The surface that this nanobody covered on its target, a YCII-related protein or possibly one domain of it, consisted of two helical stretches rich in alanine and leucine, together with nearby loops. Everything said here about binding comes from computed structures and outcomes, with nothing measured.

Target sequence: MSRGEVRTVGIPDRNVSARGLVRAPWLNVGMQTFAITYVYSEDTAALDEHRPAHRAYLSALAASGSLLASGPVRQEDMTGALIIVQAPHAGAAIALLEGDPFWQQGLVLDRAVVEWNIVIGAWAETE

Starting nanobody: QVQLQESGGGLVQPGGSLRLSCAASGSGFRIILMGWYRQAPGKQREQVATILESGFIFYADSVKGRFTISRDNAKNTVYLQMNSLKPEDTAVYYCNAAYVTSRDIGDPSWGQGTQVTVSS

Structure prediction before any mutation:
């Protein structure tokens, strides 16, 4: 589905798909991809209060090329987020997110960080 | 809108030094990071150095130990001190900033670029 502004459904603006589209130049050179998971506080009122600022922060990172994707996740009765960033190492990936209002307000109870080597799929490098 | 102006590029011999500056201007924005990217002819643009609002700094492996990013918050200006320059550092260097606005959507802000040439 297309809106008044053309947009590829389900694929980021800087398309990394295997169909001959070129990955954005900044996404792969000198950078690693990190998957970061958040577990949120159960304080839904505080989450709702700070969500606009949180989304603005992550959107700015996406616009600068540091963040590939972010979205809410749910597992069992816990809510959280999966956030995909590019950074030269894990410490930098963590630091990018520590300006997030959710983190600064103590609304992230736990986080995990893993380096993610994307080998297969629309986001994988292709030849 | 945040506007960025780079300066300080030039021609230098291998082993030499240069200092780049990038001044941010505008109002109604909060800058959450600033940094430097570079692009050599025929190559992809690569991250060089980034400084976060928090003061946290990270570098590309290829420049670590030789380049230093710093910031003057009063002037909204970042600097890149480049020492021990090598021919492979030859590139156009671009300043970049991520920022937040009241509209929730920040356009990336990039400078026009400043040429650095390292050649004997």
């Amino acid at each position: 589905m297309s809106r008044g502004e053309v947009r590829t459904v389900g694929i980021p603006d800087r398309n990394v798909s295997a169909r001959g589209l070129v990955r954005a130049p900044w996404l792969n050179v000198g950078m690693q991809t990190f998957a970061i998971t958040y577990v949120y506080s159960e304080d839904t009122a505080a989450l709702d209060e700070h969500r606009p600022a949180h989304r603005a922060y992550l959107s700015a990172l996406a616009a600068s090329g540091s963040l590939l994707a972010s979205g809410p996740v749910r597992q069992e009765d816990m809510t959280g987020a999966l956030i995909i960033v590019q950074a030269p190492h894990a410490g930098a990936a963590i630091a990018l997110l520590e300006g997030d209002p959710f983190w600064q307000q103590g609304l992230v109870l736990d986080r995990a960080v893993v380096e993610w080597n994307i080998v297969i799929g629309a986001w994988a490098e292709t030849e | 809108q945040v506007q960025l102006q780079e300066s300080g590029g030039g021609l230098v011999q291998p082993g030499g030094s240069l200092r780049l500056s990038c001044a941010a201007s505008g109002s109604g924005f909060r800058i959450i990071l600033m940094g430097w990217y570079r692009q050599a002819p025929g190559k992809q643009r690569e991250q060089v150095a980034t400084i976060l609002e928090s003061g946290f700094i990270f570098y590309a492996d290829s420049v670590k130990g030789r380049f230093t990013i710093s910031r003057d918050n009063a002037k909204n200006t970042v600097y890149l001190q480049m020492n021990s320059l090598k021919p492979e550092d030859t590139a156009v260097y671009y300043c970049n900033a991520a920022y937040v606005t009241s509209r929730d959507i920040g356009d990336p802000s990039w400078g026009q670029g400043t040429q650095v040439t390292v050649s004997s």

Residues are numbered sequentially along each chain, not by an antibody scheme. In the starting model, the binder's CDR1 and CDR3 loops lay along the target helix bearing A56, Y57, A60, L61 and A63. CDR2 covered the target's P88 and the helix bearing G91, A92, A95 and L96, while framework residues met the target's P25, W26, V29 and M31. Each mutant was made from the best design so far and compared with it.

## Mutant 1: L33G

The L33G form of the binder was predicted to grip the target far less tightly. In CDR1, L33 had only grazed the target's L61, S64, S66 and L96, yet with glycine there the binder had no reliable placement. Glycine removes the side chain and frees the backbone, so the leucine may have been filling space or steadying the loop.

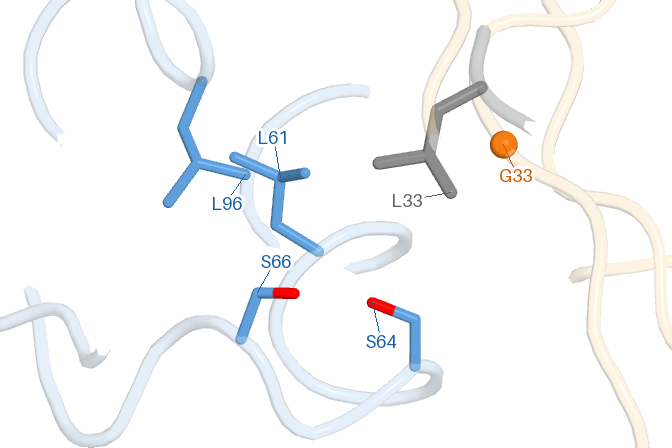
L33G beside the target's L61, S64, S66 and L96, with the old side chain gray, the new residue orange and target residues blue, as in all the close-ups. Throughout, dashed lines are the polar contacts of just the one model drawn; only those that persist from model to model count as bonds in the text.

## Mutant 2: A98F

For this binder, A98F was predicted to hinder binding severely. A98, in CDR3, had rested against the target's A60, and the mutant could not be docked with confidence. Two alanines in contact imply a close approach, which probably left no room for a phenyl ring.

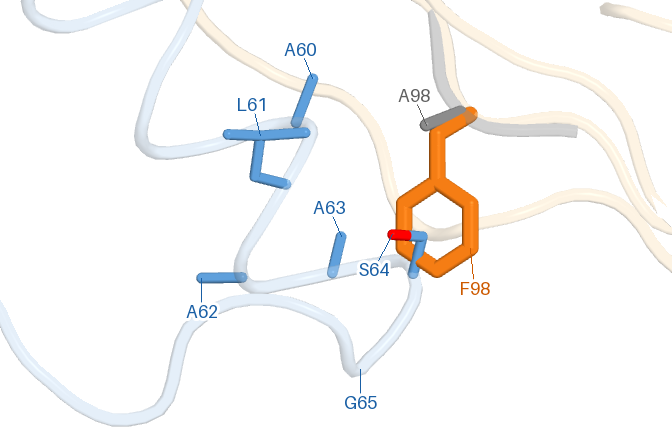
A98F laid onto the earlier design's pose, near the target's A60, L61, A63 and S64.

## Mutant 3: L52W

When L52W was applied, modelled contact with the target weakened sharply. L52, in CDR2, had nestled against the target's A95 and L96, but tryptophan gave no dependable pose. Both side chains are hydrophobic, which suggests that the trouble lay in the size and shape of the rigid indole.

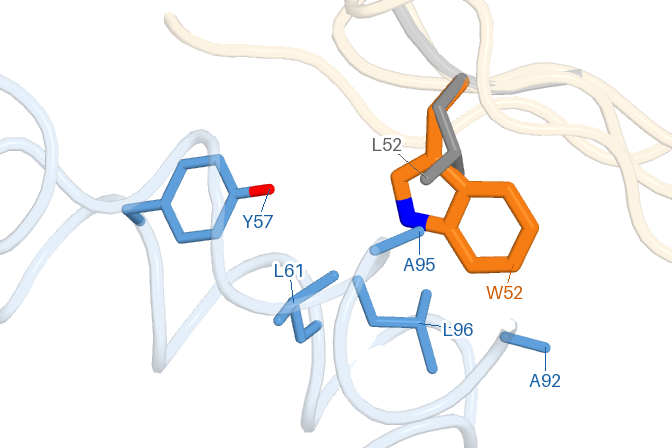
L52W laid onto the earlier design's pose, near the target's Y57, L61, A95 and L96.

## Mutant 4: I32F

The I32F form was expected to hold the target less tightly. I32, in CDR1, had leaned on the target's Y57 and L61, whereas the mutant's position was uncertain. A compact, branched side chain apparently fitted this nonpolar spot better than a longer, flat one.

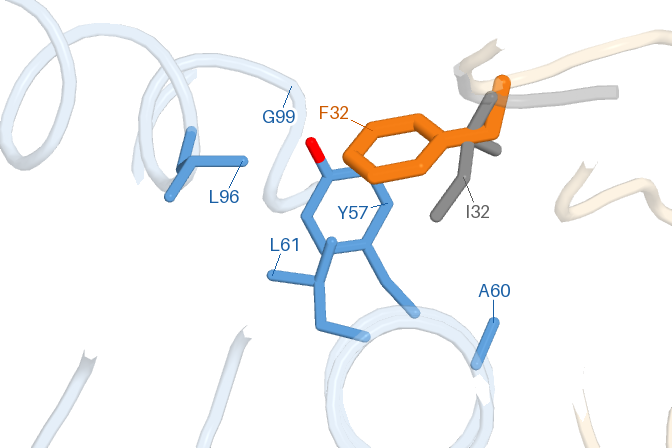
I32F laid onto the earlier design's pose, near the target's Y57, A60, L61 and L96.

## Mutant 5: F58L

F58L was a major hindrance to predicted binding. The ring of F58, in CDR2, had spanned the target's P88, A92 and L96, and with leucine no convincing complex emerged. Leucine keeps the nonpolar character but may have been too small to bridge the loop proline and the helix.

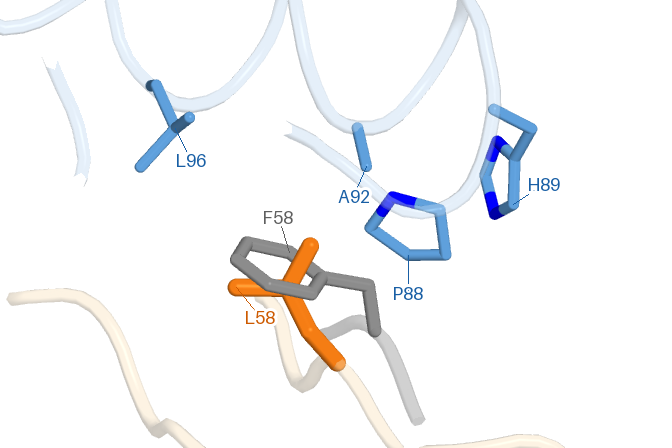
F58L beside the target's P88, H89, A92 and L96.

## Mutant 6: F56W

With F56W applied, computed contact with the target became much weaker. F56, also in CDR2, had lain over the target's G91, A92 and A95, and the tryptophan mutant found no trustworthy pose. Glycine and alanine make a flat helix face that suits a ring, but a fused double ring was perhaps too broad.

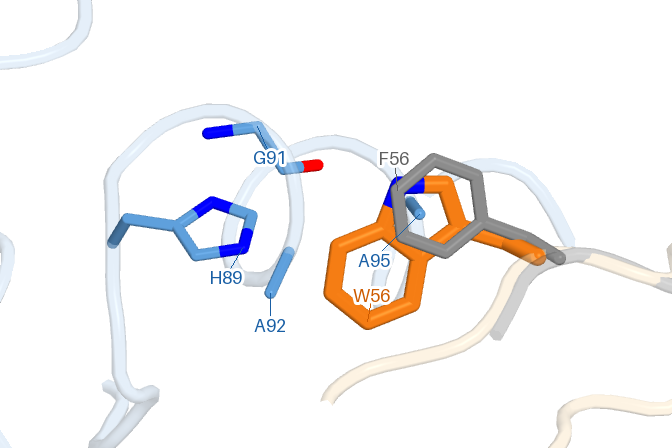
F56W laid onto the earlier design's pose, near the target's G91, A92 and A95.

## Mutant 7: F58R

The F58R form was predicted to bind far less tightly. The phenylalanine's contacts with the target's P88, A92 and L96 gave way to an ill-defined complex. Arginine brought a charge to a nonpolar patch and, like leucine, lacked the aromatic ring that this position seemed to need.

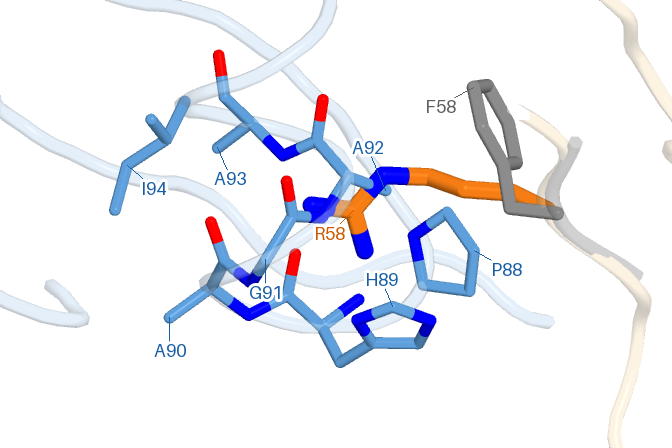
F58R laid onto the earlier design's pose, near the target's P88, H89 and A92.

## Mutant 8: F56N

For this binder, F56N greatly hindered modelled binding, and no pose could be assigned with confidence. Asparagine is short and polar, so it probably could not cover the target's G91, A92 and A95 as the phenyl ring had.

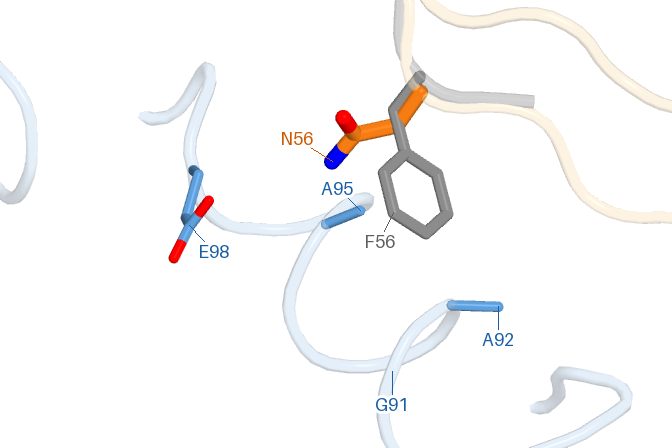
F56N laid onto the earlier design's pose, near the target's G91, A92, A95 and E98.

## Mutant 9: F56Y

When F56Y was applied, predicted contact with the target strengthened. Y56 covered the same target residues as F56, namely G91, A92 and A95. The pose shifted, however, and the binder's framework residues Y37, R45 and W110 all left the target's W26. Tyrosine keeps the single ring that tryptophan and asparagine did not offer, and adds a hydroxyl, though these contacts alone did not explain the gain. This mutant became the best design so far.

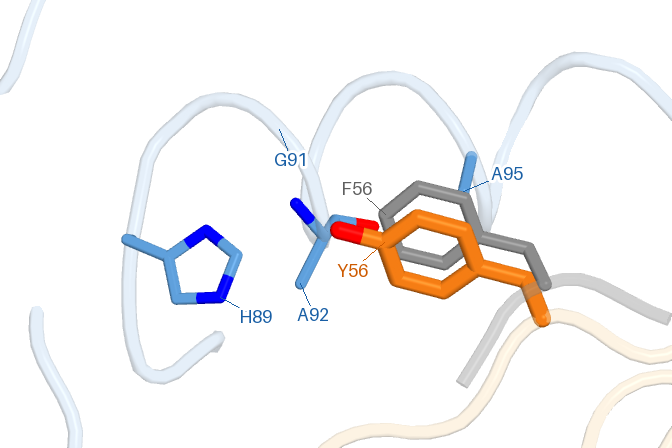
F56Y beside the target's H89, G91, A92 and A95.

## Mutant 10: L52A

The L52A form was computed to grip the target much less tightly. Leucine had reached the target's A95 and L96, while alanine left the binder without a settled position. Since both shrinking and enlarging this residue were costly, the site appeared to call for a nonpolar side chain of medium size.

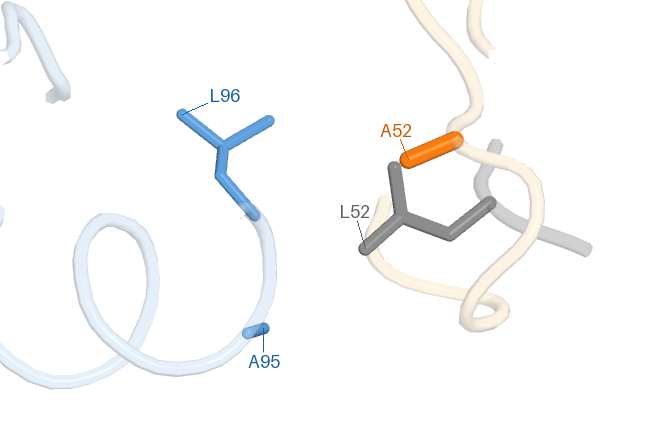
L52A beside the target's A95 and L96.

## Mutant 11: D104L

For this binder, D104L was predicted to help binding. Neither the aspartate nor the leucine at this CDR3 position touched the target consistently, so direct contacts did not account for the result. Removing a negative charge or altering the loop's preferred shape might have contributed. The best design so far now carried F56Y/D104L.

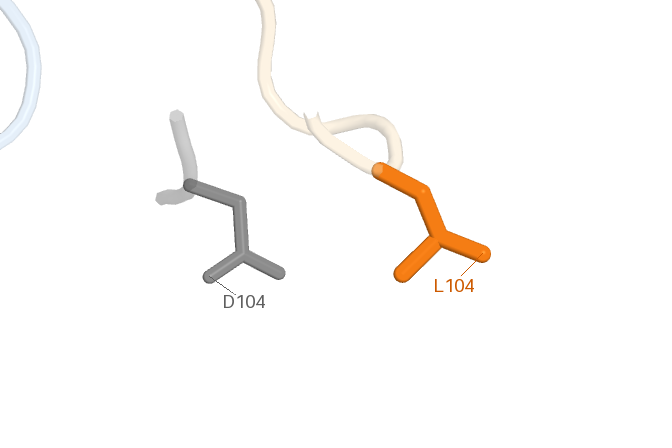
D104L with the old binder laid onto the new pose, and no target residue close enough to be drawn.

## Mutant 12: Y99N

When Y99N was applied, modelled contact with the target weakened greatly. Y99, in CDR3, had merely brushed the target's A60, yet the asparagine mutant could not be placed reliably. So light a contact hardly explained the loss, and the ring may instead have supported the binder's own loop.

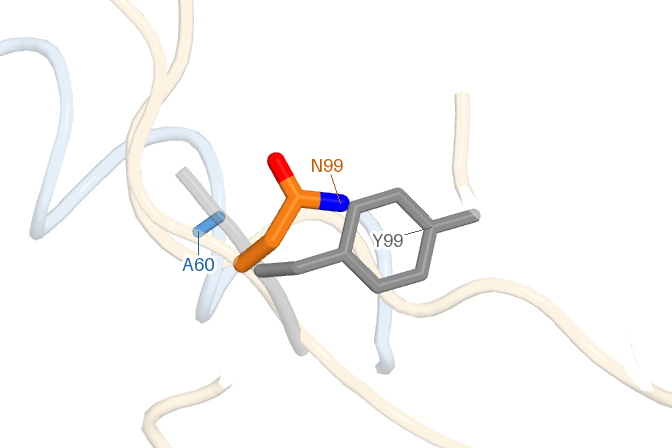
Y99N laid onto the earlier design's pose, near the target's A60.

## Mutant 13: L33E

The L33E form was expected to grip the target less tightly. Where leucine had made only glancing contacts, E33 pressed against the target's L61 and hydrogen-bonded to its S64 and S66. New hydrogen bonds need not be a net gain: a carboxylate gives up water on entering an interface, and the serines may not have repaid that cost.

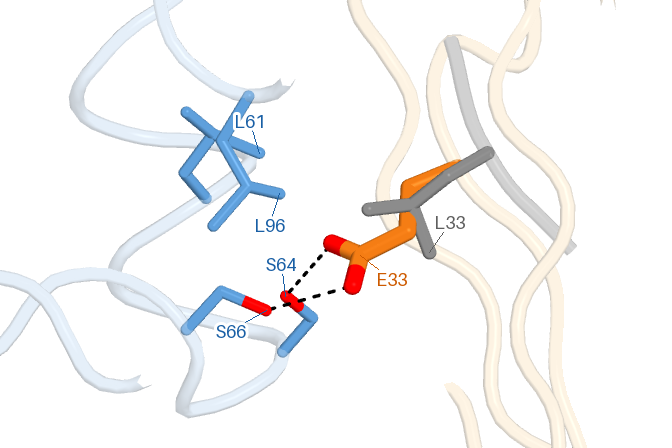
L33E beside the target's L61, S64, S66 and L96.

## Mutant 14: S109G

S109G was essentially neutral for predicted binding. S109, in CDR3, had hydrogen-bonded to the backbone of the target's A63, whereas glycine made no lasting contact. The binder's I32 also lost touch with the target's L61. Neither interaction seemed essential in this setting, but with nothing gained, the best design so far kept its serine.

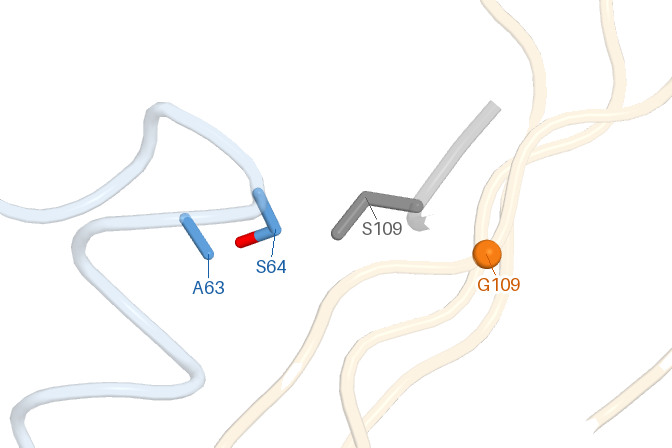
S109G beside the target's A63 and S64.

## Mutant 15: L33R

With L33R applied, computed contact with the target became far weaker. Leucine's light touch on the target's L61, S64, S66 and L96 was replaced by an uncertain pose. Taken with glycine and glutamate, arginine suggested that this position preferred an uncharged side chain of moderate bulk.

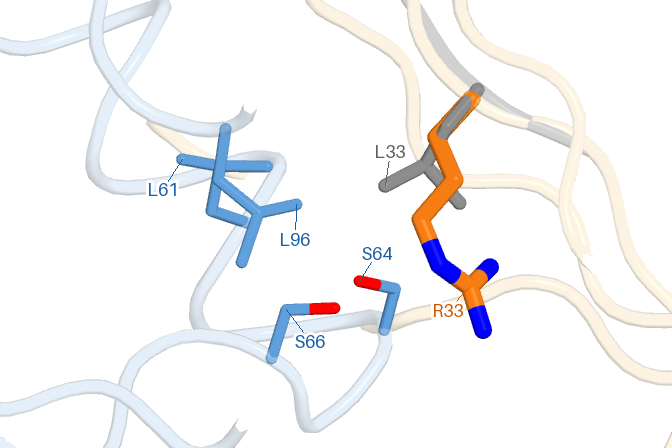
L33R laid onto the earlier design's pose, near the target's L61, S64, S66 and L96.

## Mutant 16: A98Y

The A98Y form was predicted to hold the target far less tightly. In the best design so far, A98 sat against both A60 and L61 of the target, and tyrosine left no credible docking arrangement. As with phenylalanine, a ring probably could not fit so near the helix.

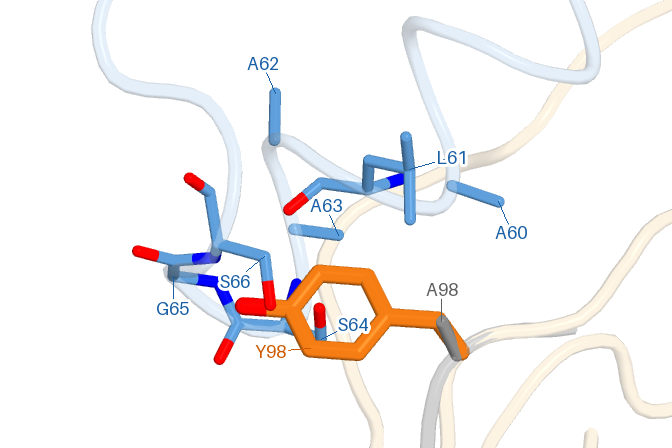
A98Y laid onto the earlier design's pose, near the target's A60, L61, S64 and S66.

## Mutant 17: P108S

For this binder, P108S helped modelled binding. P108, in CDR3, had touched the target's A63 at the outset but no longer did so consistently. S108 fitted against the target's A63 and S64 and hydrogen-bonded to the A63 backbone. Unlike proline, serine can donate hydrogen bonds and lets the loop flex, which plausibly outweighed the loss of a backbone hydrogen bond between the binder's R45 and the target's V29. The best design so far became F56Y/D104L/P108S.

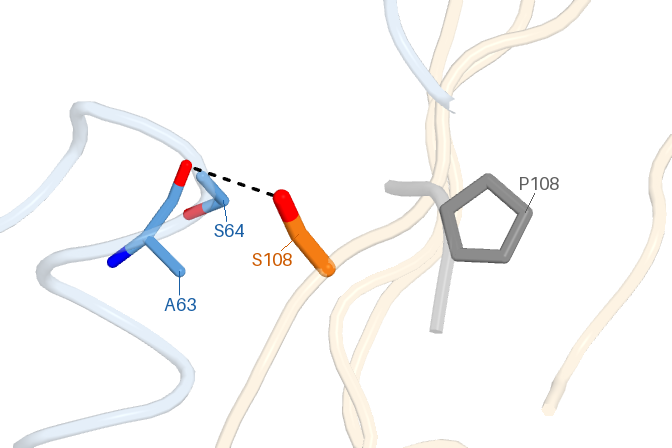
P108S with the old binder laid onto the new pose, beside the target's A63 and S64.

## Mutant 18: A98L

When A98L was applied, predicted contact with the target weakened sharply. L98 reached the target's L61 and S64 as well as A60, which alanine had already touched. Meanwhile the binder's I32 lost the target's A60 and L61, and its F58 lost the target's L96. The larger side chain seemed to prop the surfaces apart, making local contacts at the expense of those elsewhere.

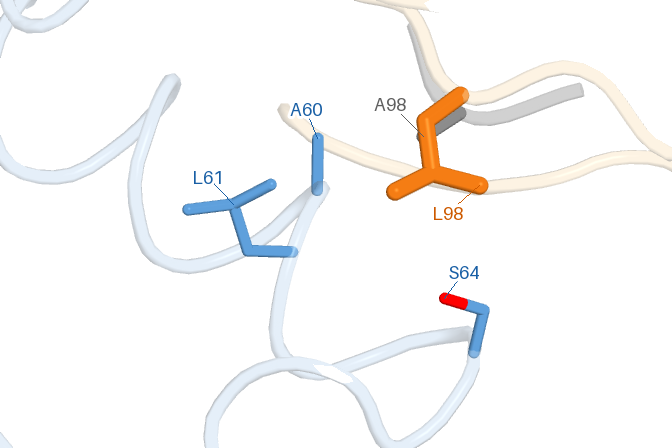
A98L beside the target's A60, L61 and S64.

## What the target wants from a binder

The best design overall carried F56Y/D104L/P108S. It had a confidently modelled interface and was predicted to bind far better than the starting nanobody.

Final nanobody: QVQLQESGGGLVQPGGSLRLSCAASGSGFRIILMGWYRQAPGKQREQVATILESGYIFYADSVKGRFTISRDNAKNTVYLQMNSLKPEDTAVYYCNAAYVTSRLIGDSSWGQGTQVTVSS

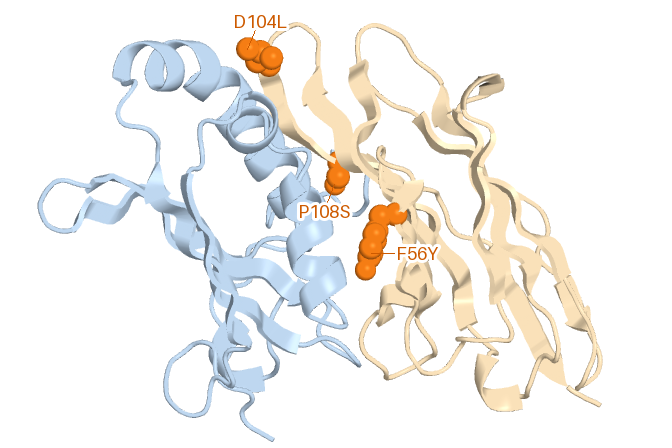
The whole final complex, with the target pale blue, the binder pale orange and the side chains that differ from the start as orange spheres.

In this model, the binder's Y56 hydrogen-bonded to the backbone of the target's A92, and its L104 lay against the target's P52 and A53, although neither contact was evident when those substitutions were introduced. The binder's V100 met the target's A56, and its E46 and Q47 met the target's V29 and M31. Binder R45 sat near the like-charged target R14, a possible liability that went untested.

The predictions favored closely fitted, mostly nonpolar side chains over the two helices. In CDR2, that meant leucine at 52 against the target's A95 and L96, tyrosine at 56 over its A92 and A95, and phenylalanine at 58 across its P88, A92 and L96. Along the other helix, they favored isoleucine at binder position 32, a small alanine at 98, leucine at 104, and serine at 108 to reach the target's A63 backbone. The binder's L33 and Y99 were worth keeping despite their light contacts, whereas S109 tolerated glycine.

The predictions argued against added bulk at binder positions 32, 52 and 98, tryptophan at 56, charge at 33 and 58, and smaller side chains at 33, 52, 56, 58 and 99. They favored preserving the fit of the whole interface over gaining contacts at a single residue.